The target is a pyridoxamine 5'-phosphate oxidase family protein from Georgenia yuyongxinii. The site is a patch of valine-rich strands dotted with charged residues and bordered by loops and part of a helix. The binder is an antibody Fv. All structures and binding outcomes here are computed predictions, and none has been measured in an assay.

Target sequence: MSIKVEVAELGAAMAEHDFAYLLSPGQERPHVVALVPRLVGGELVLDSPGRSALALAGDHPAVTLVFPPRQASGFTLIVDGVVRAVDAESDSSGVPTLTVVPAHAILHRPAVRTS

Starting antibody: VH: QVQLQESGPGLVAPSQSLSITCTVSGFSRENVEDNWVRQPPGKGLEWLGMIYQGGSRNYNSALKSRLSISKDNSKSQVFLKMNSLHTDDTARYYCARYGAASRTYWGQGTTVTVSS VL: DIVLTQSPASLSASVGETVTITCRASGNIYILVAWYQQKQGKSPQLLVYYADDLKDGVPSRFSGSGSGTQYSLKINSLQPDDFGSYYCQHIHFKYTFGGGTKLEIK

Predicted structure:
Amino acid sequence: MSIKVEVAELGAAMAEHDFAYLLSPGQERPHVVALVPRLVGGELVLDSPGRSALALAGDHPAVTLVFPPRQASGFTLIVDGVVRAVDAESDSSGVPTLTVVPAHAILHRPAVRTS
Amino acid sequence: QVQLQESGPGLVAPSQSLSITCTVSGFSRENVEDNWVRQPPGKGLEWLGMIYQGGSRNYNSALKSRLSISKDNSKSQVFLKMNSLHTDDTARYYCARYGAASRTYWGQGTTVTVSS
Amino acid sequence: DIVLTQSPASLSASVGETVTITCRASGNIYILVAWYQQKQGKSPQLLVYYADDLKDGVPSRFSGSGSGTQYSLKINSLQPDDFGSYYCQHIHFKYTFGGGTKLEIK
């Protein structure tokens, strides 16, 4: 079961979730890292996403964030987006970041057997 | 409210270096990206480069060898340096702050004339 | 660097007409495009971001569209205040501008 979430309502949907997995396209398998996205001005800011996610973002900017439900009966929030910015500076006191523009979002739960 | 003001030399001789300071006033709680853009008289906008919140920099590839962008967060200032000036570098120079896409702020720009 | 090709470079139109300005990118820019208006002697002003999101306060006769490598700005029912220059900008890593479109009154 999937329910569309308008991008303008993403903040409300995210408030029902604690964290996300960032899925970045890899060679054979997606690269996956857990992190806590911040929604800032309609964009998703990902602090300290790890070296692999930073490296993949240049050539593979289309990414997905998967927010698992807090409870087993809850919905998973799935956000497809595009990496707009990579601030990978490592010799400053700043934290490396990715900035993701959300393009599409849904609430999803597993199909259940009805028989 | 965020305001930006450029301060530059006005007139500079060819082969010398250009230095422009962008002073930013007002508070921003979000990560910001500070950009330099120029516009030669009667011509279009040309993006020169930018500095991210964390200090990473991107430059226009055609100009990269002559450009340096830096900042001083304690003074809320962003700096542009361009070396080896040519008369074609005569332009109005803008700083622009990109917070979120809908919160974009531009200075009024400062004119730099490169002439002997 | 992504190259943005705007067309037309100049355009003459009358008040009340509808015009469309196009921006073609040399590679996929993933809707990461903004449109600006610049009036003579003024700083650029944001109209549209993320291809089709209208900035607050911009009249609804402006609209953006597109995907992939092709993007457009449409201005319905031109008003006297709409004449000036228009730029598309790639807002992904390097924030390249298109060459601009000068919109003049006929």
């Amino acid at each position: 079961m999937s329910i569309k979430v308008e991008v303008a309502e993403l903040g409300a949907a995210m408030a029902e979730h604690d964290f996300a997995y960032l899925l970045s396209p890899g060679q054979e398998r997606p690269h996956v890292v857990a992190l806590v996205p911040r929604l800032v001005g309609g964009e998703l800011v990902l602090d300290s996403p790890g070296r692999s996610a930073l490296a993949l973002a240049g050539d593979h900017p289309a990414v997905t964030l998967v927010f698992p439900p807090r409870q087993a009966s809850g919905f998973t929030l799935i956000v497809d987006g595009v990496v707009r910015a990579v601030d990978a500076e490592s010799d400053s006191s700043g934290v490396p970041t990715l900035t993701v523009v959300p393009a599409h979002a849904i609430l999803h739960r597993p199909a259940v057997r009805t028989s | 409210q965020v305001q930006l003001q450029e301060s530059g030399p006005g007139l500079v001789a060819p082969s010398q270096s250009l230095s422009i300071t962008c002073t930013v006033s007002g508070f921003s709680r979000e990560n910001v990206e500070d950009n330099w853009v120029r516009q030669p008289p009667g011509k279009g906008l040309e993006w020169l480069g930018m500095i991210y919140q964390g200090g990473s920099r991107n430059y226009n590839s055609a100009l990269k060898s002559r450009l340096s962008i830096s900042k001083d967060n304690s003074k809320s200032q962003v700096f542009l340096k361009m070396n080896s000036l040519h008369t074609d570098d005569t332009a109005r120079y803008y700083c622009a702050r990109y917070g979120a896409a809908s919160r974009t702020y531009w200075g009024q720009g400062t004119t730099v004339t490169v002439s002997s | 660097d992504i190259v943005l090709t705007q067309s037309p470079a100049s355009l003459s139109a009358s008040v009340g007409e509808t015009v469309t300005i196009t921006c073609r990118a040399s590679g996929n820019i993933y809707i990461l495009v903004a449109w600006y208006q610049q009036k003579q002697g003024k700083s650029p002003q944001l109209l549209v971001y993320y291809a089709d999101d209208l900035k607050d306060g911009v009249p609804s006769r402006f609209s953006g569209s597109g995907s992939g490598t092709q993007y457009s700005l449409k201005i319905n029912s031109l008003q006297p205040d709409d004449f000036g220059s228009y730029y598309c900008q790639h807002i992904h890593f390097k924030y390249t501008f298109g060459g601009g479109t000068k919109l003049e009154i006929k």

Antibody residues carry H: or L: for the heavy or light chain, and target residues have no prefix. Numbering runs sequentially along each chain.

At the start, H:E33 forms a salt bridge with R84, which also hydrogen bonds to L:Y95. CDR-H2 lies along A85 to E89, while the light chain covers P61, V82 and V101. Each variant is made from the best design so far, called the reference, and compared with it.

## Variant 1: CDR-H1 and H2

H:E30V, H:E33D and H:S56M replace a glutamate grazing V40, the partner of R84, and a serine hydrogen bonded to D87 and the backbone of A88 and E89. Predicted affinity falls sharply. No reliable pose emerges, so the cause is uncertain: aspartate may be too short for the salt bridge, and methionine lacks serine's hydroxyl.

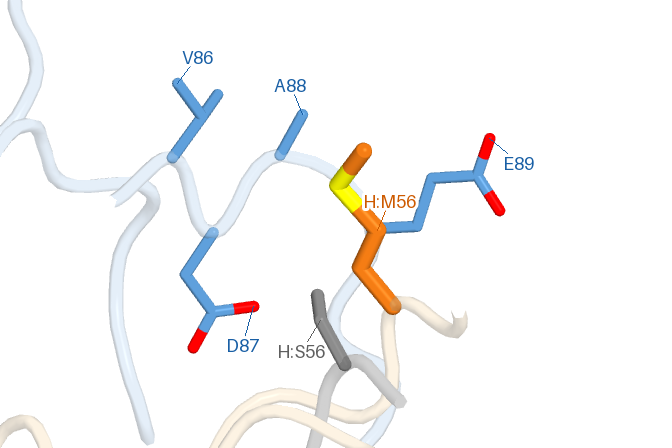
H:S56M near V86, D87, A88 and E89, with the old side chain gray, the new one orange and target residues blue. These views use one predicted model apiece and draw its polar contacts as dashes; only those that persist from model to model count as bonds in the text.

## Variant 2: CDR-H2 and H3

H:Y52L changes a ring lying on A85, V86 and D87, and H:A100S changes an alanine against G41. The modelled interaction gets much stronger, and this becomes the reference. Leucine touches only D87, serine stays on G41, and L:F93 gains V83. A smaller residue at H:52 may let neighbouring loops settle better, though neither mutation is tested alone.

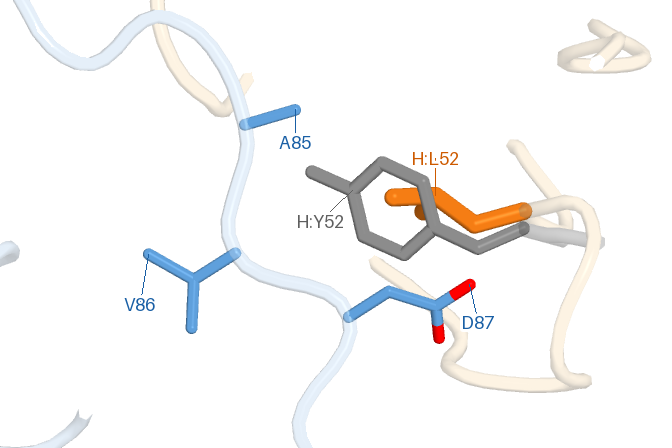
H:Y52L beside A85, V86 and D87.

## Variant 3: CDR-L1 and L2

L:L32F enlarges a leucine touching R84 and V101, while L:Y50F removes a hydroxyl bonded to E43. Predicted affinity is far lower. L:F32 adds V82 and V83 to its contacts, and L:F50 leaves E43 for R84. The two rings may crowd the arginine, which would explain why extra contact brings no benefit.

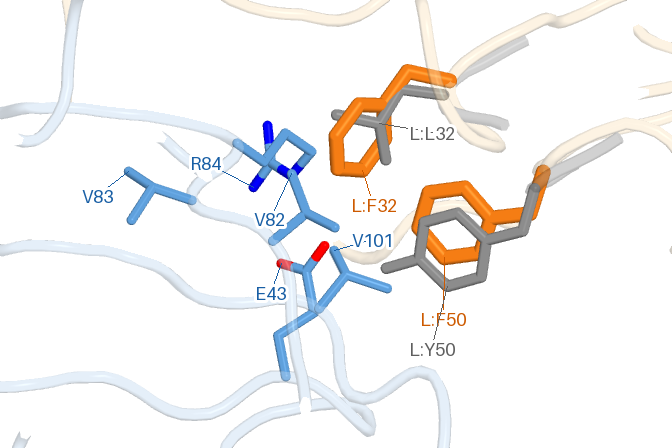
L:L32F and L:Y50F with E43, V82, V83, R84 and V101.

## Variant 4: CDR-L2 and L3

L:Y50Q replaces the tyrosine on E43 and V101. L:F93K replaces a phenylalanine that spans G58 and V83 to V86 and shares a backbone hydrogen bond with R84. The variant is expected to be a weaker binder. Glutamine keeps only V101, and lysine keeps G58 while forming a salt bridge with D59. That charge pair probably cannot repay the lost nonpolar contact.

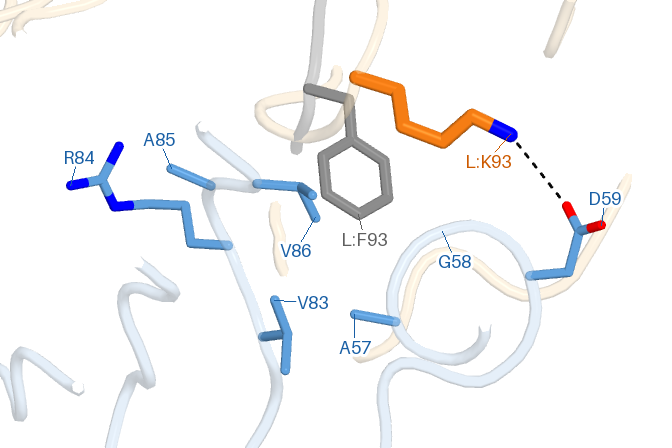
L:F93K with G58, D59 and the strand from V83 to V86.

## Variant 5: CDR-H2

H:L52Y restores tyrosine where leucine touches D87, H:S56D replaces the serine bonded to D87, and H:R57Y replaces an arginine brushing E89. The modelled interaction gets much weaker, and the antibody cannot be placed with confidence. Repulsion is plausible, since the loop gains a negative charge and loses a positive one beside D87 and E89.

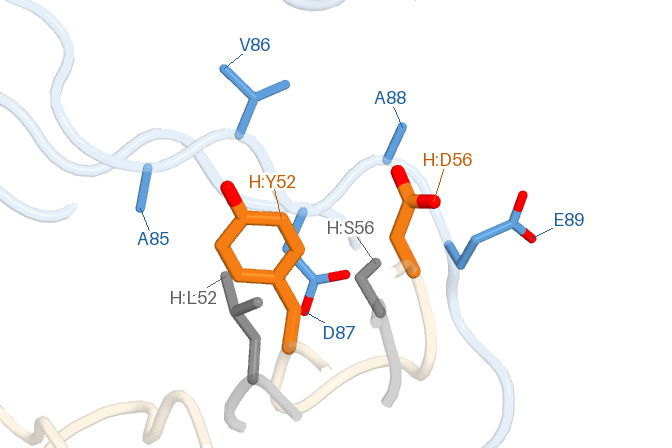
H:S56D and H:L52Y along target residues A85 to E89.

## Variant 6: CDR-H1

H:N31H alters an asparagine that only skims R38, V40 and V45. Predicted affinity rises, and the mutation is carried forward. Histidine rests on V45 and T97, although H:G54 loses a backbone hydrogen bond with D91. The flat, larger ring probably covers these strand residues better than the short amide does.

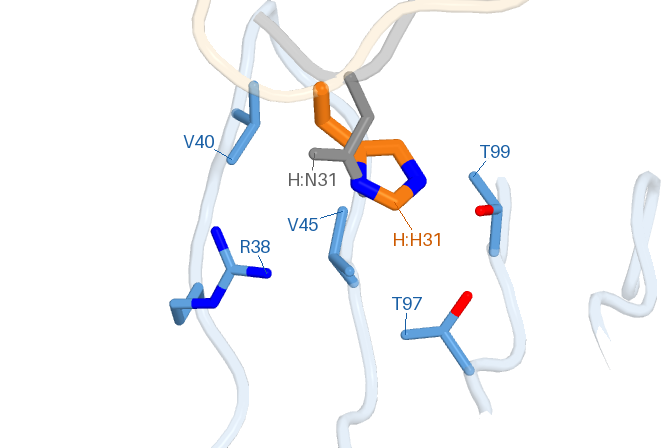
H:N31H among R38, V40, V45, T97 and T99.

## Variant 7: CDR-H3 and L3

H:A101L and L:I91G change residues in marginal contact with E43 and R84, respectively. L:H92Q changes a histidine that touches P61 and bonds to the V83 backbone. Predicted affinity is higher, and all three enter the reference.

H:L101 lies against R84 and bonds to E43 through its backbone, displacing H:Y98 as a partner of both. L:Q92 keeps the V83 bond and leans on R84, while L:G91 stays marginal. Closer packing around the arginine may be the benefit, but the credit cannot be divided.

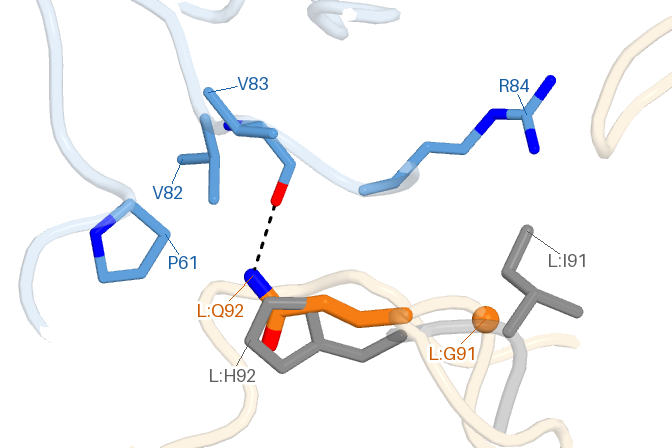
L:H92Q and L:I91G near P61, V82, V83 and R84.

## Variant 8: CDR-L2

L:Y50V removes the tyrosine that bonds to E43 and covers both E43 and V101. Predicted affinity is about unchanged, and the reference stays. Valine scarcely reaches V101, and H:S100 picks up contact with G41. The tyrosine appears dispensable in this background, perhaps because CDR-H3 also holds E43.

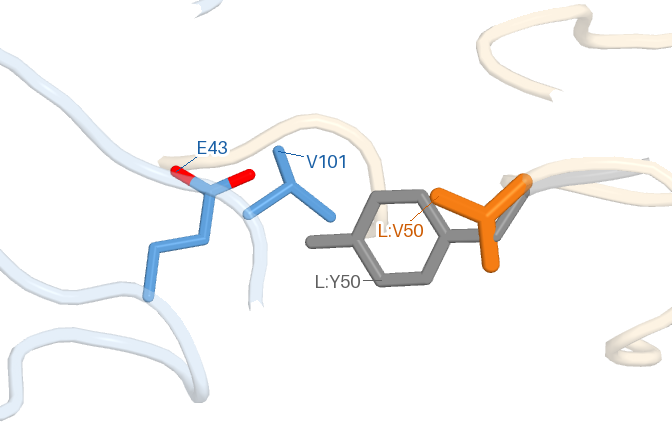
L:Y50V beside E43 and V101.

## Variant 9: CDR-H2 and L3

H:L52I swaps the leucine on D87 for its isomer, and L:Y95R replaces a tyrosine hydrogen bonded to R84. Predicted affinity falls. Isoleucine still touches D87, but the new arginine puts positive charge close to R84, and L:Q92 loses its contact there. Repulsion is the likelier cause, though the altered branching at H:52 could contribute.

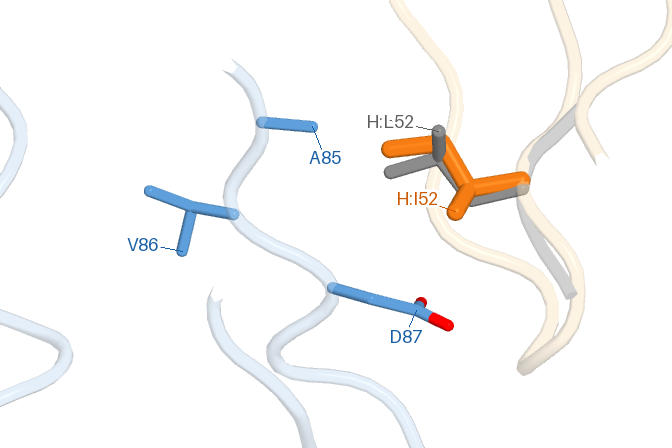
H:L52I next to A85, V86 and D87.

## Variant 10: CDR-H1 and H2

H:E30T, H:V32Y and H:Q53S change a glutamate grazing V40, a valine with no lasting target contact, and a glutamine brushing D87 and S93. The modelled interaction is about as strong as before, and none is kept. H:T30 and H:Y32 make no stable contact, and H:S53 remains peripheral. New polar contacts appear elsewhere, including a salt bridge from H:K71 to D91, without evident gain.

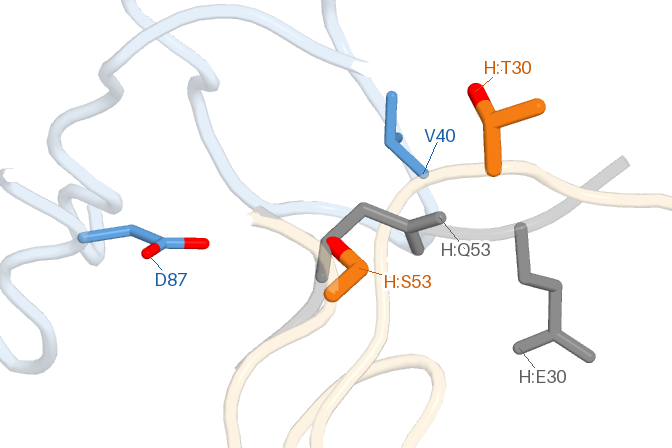
H:Q53S and H:E30T with V40 and D87.

## Variant 11: CDR-H2 and H3

H:L52Y replaces the leucine on D87, and H:L101E replaces the one engaging R84 and E43. This design is expected to be a weaker binder. Tyrosine regains A85 and V86, while glutamate loses both partners and touches G41. E43 may repel the new carboxylate, and the result also fits a preference for leucine at H:52.

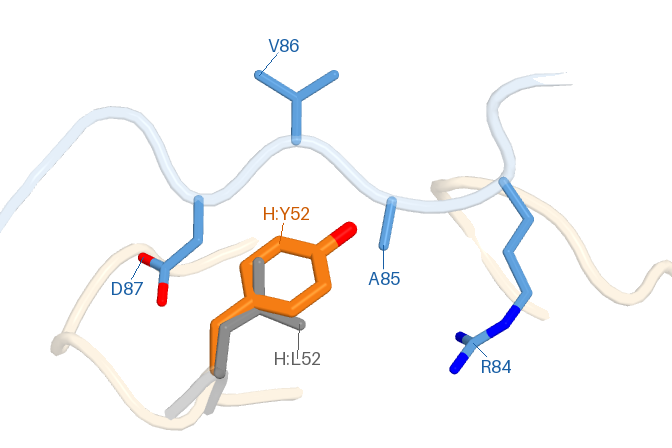
H:L52Y against the strand from R84 to D87.

## Variant 12: CDR-H2 and L3

H:S56L replaces the serine bonded to D87, A88 and E89, and L:Y95T shortens the tyrosine bonded to R84. Predicted affinity falls steeply. Leucine touches D87 and E89 but offers just a backbone bond to E89 in place of serine's network. Threonine does not reach the target, and H:L101 lets go of E43 and R84. Losing polar anchors in both regions probably explains the size of the drop.

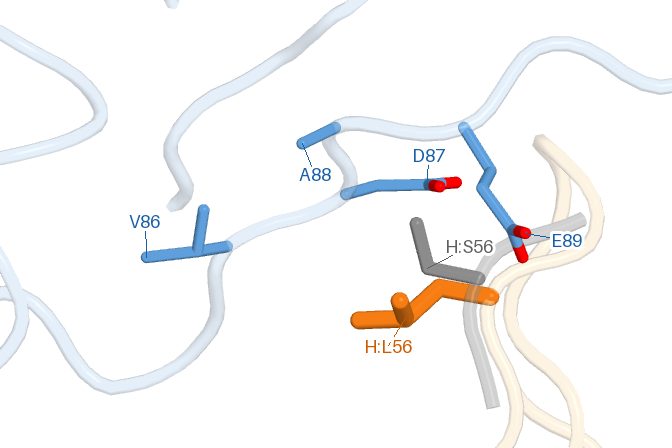
H:S56L beside V86, D87, A88 and E89.

## Variant 13: CDR-H2, L1 and L3

H:R57N changes the arginine near E89, L:Y30F the tyrosine on P61 and V82, and L:Q92D the glutamine engaging V83 and R84. The modelled interaction gets far weaker. Neither H:N57 nor L:F30 holds a target contact, and aspartate stays on R84 without the V83 bond. Unlike histidine or glutamine, its side chain cannot donate a hydrogen bond to a backbone carbonyl, which may account for part of the loss.

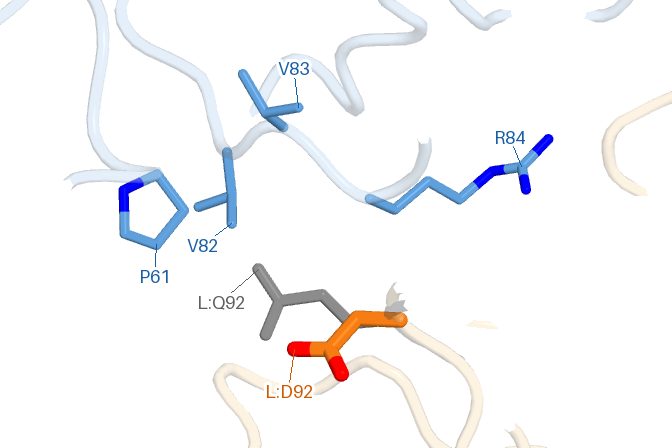
L:Q92D near P61, V82, V83 and R84.

## Variant 14: CDR-H2

H:Q53S, now alone, shortens the glutamine at the fringe of D87 and S93. Predicted affinity holds roughly level, so the reference is retained. The serine's backbone bonds to D87, and H:H31 gains a bond to T99. Such bonds may do little more than replace those made with water.

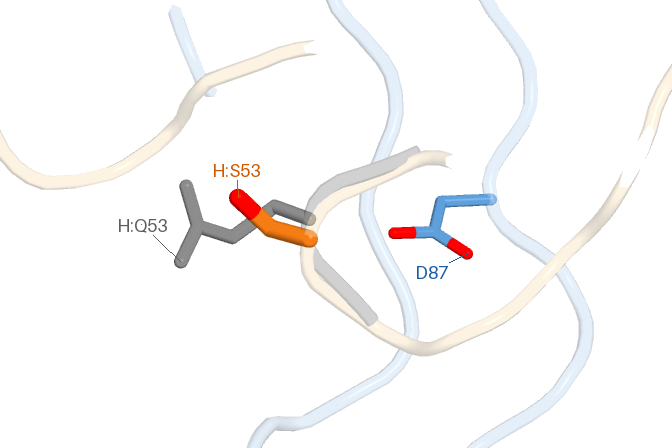
H:Q53S beside D87.

## Variant 15: CDR-H1 and L3

H:R29T replaces an arginine skimming V40, and L:F93P replaces the ring across G58 and V83 to V86. Predicted affinity is lower. Threonine has no lasting contact, and proline only grazes R84. Proline lacks both a broad aromatic face and a backbone NH, a likely reason that the packing and the backbone bond with R84 disappear.

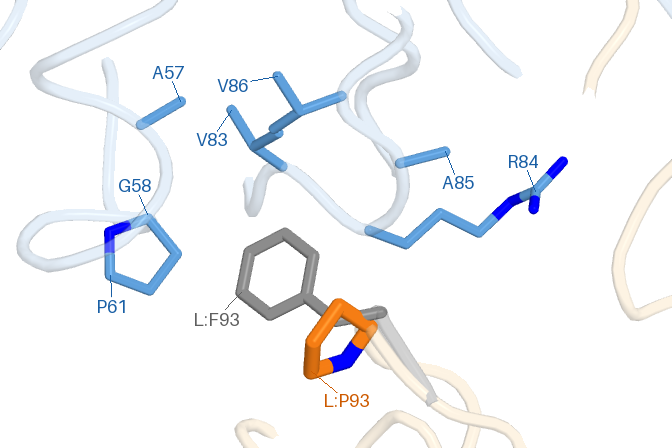
L:F93P with G58, P61 and the strand from V83 to V86.

## Variant 16: CDR-H2

H:L52R puts a positive charge in place of the leucine on D87. The modelled interaction gets weaker. Arginine touches A85 and D87 without forming a salt bridge, and H:S56 loses its bonds to the A88 and E89 backbone. The long side chain seems to disturb its neighbour's fit.

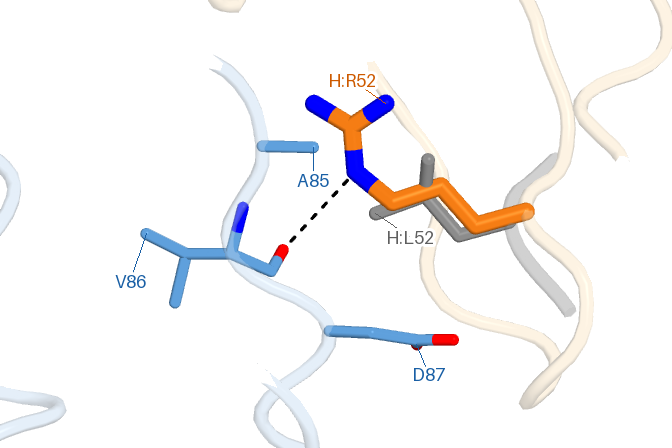
H:L52R next to A85, V86 and D87.

## Variant 17: CDR-H3 and L3

H:R103Y changes an arginine brushing G41, while L:Q92D and L:F93K change the pair that lines V83 to V86. The variant is expected to be a much weaker binder. Tyrosine makes no stable contact, aspartate keeps only R84, and lysine keeps only G58. H:L101 also cedes E43 and R84 to H:Y98. Loss of CDR-L3's hold on the strand is the probable cause, in line with variants 4, 13 and 15.

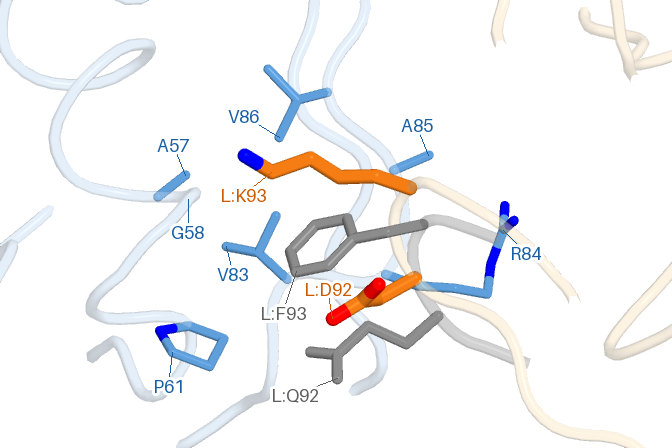
L:F93K and L:Q92D with G58, P61 and V83 to V86.

## The final design and its interface

The best design is variant 7, which carries H:N31H, H:Y52L, H:A100S, H:A101L, L:I91G and L:H92Q. Its predicted affinity is far higher than that of the starting antibody, and its interface is modelled with confidence.

Final antibody: VH: QVQLQESGPGLVAPSQSLSITCTVSGFSREHVEDNWVRQPPGKGLEWLGMILQGGSRNYNSALKSRLSISKDNSKSQVFLKMNSLHTDDTARYYCARYGSLSRTYWGQGTTVTVSS VL: DIVLTQSPASLSASVGETVTITCRASGNIYILVAWYQQKQGKSPQLLVYYADDLKDGVPSRFSGSGSGTQYSLKINSLQPDDFGSYYCQHGQFKYTFGGGTKLEIK

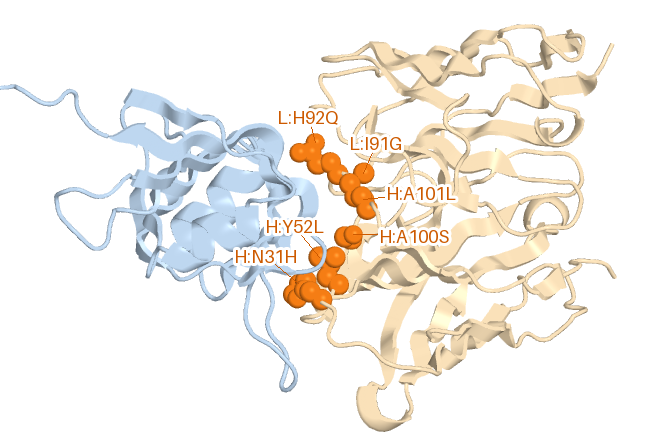
The final complex, with the target pale blue, the antibody pale orange and side chains that differ from the start as orange spheres.

The predictions favor a binder that surrounds R84 and follows its strand into the acidic loop. Around R84, they favor glutamate at H:33 for the salt bridge, tyrosine at L:95 for a hydrogen bond, and leucines at H:101 and L:32 for packing. Along the strand, they favor a hydrogen bond donor at L:92 and an aromatic ring at L:93. Near D87, the preferred pair is leucine at H:52 and a small hydroxyl side chain at H:56, while histidine at H:31 adds cover over V45 and T97. Many of these preferences are inferred from combined mutations, and only the gain at H:31 is isolated.

L:50 and H:53 tolerate smaller residues. The predictions argue against bulk or negative charge at H:56, arginine at H:52, positive charge beside R84, acids at H:101 or L:92, and giving up the ring at L:93.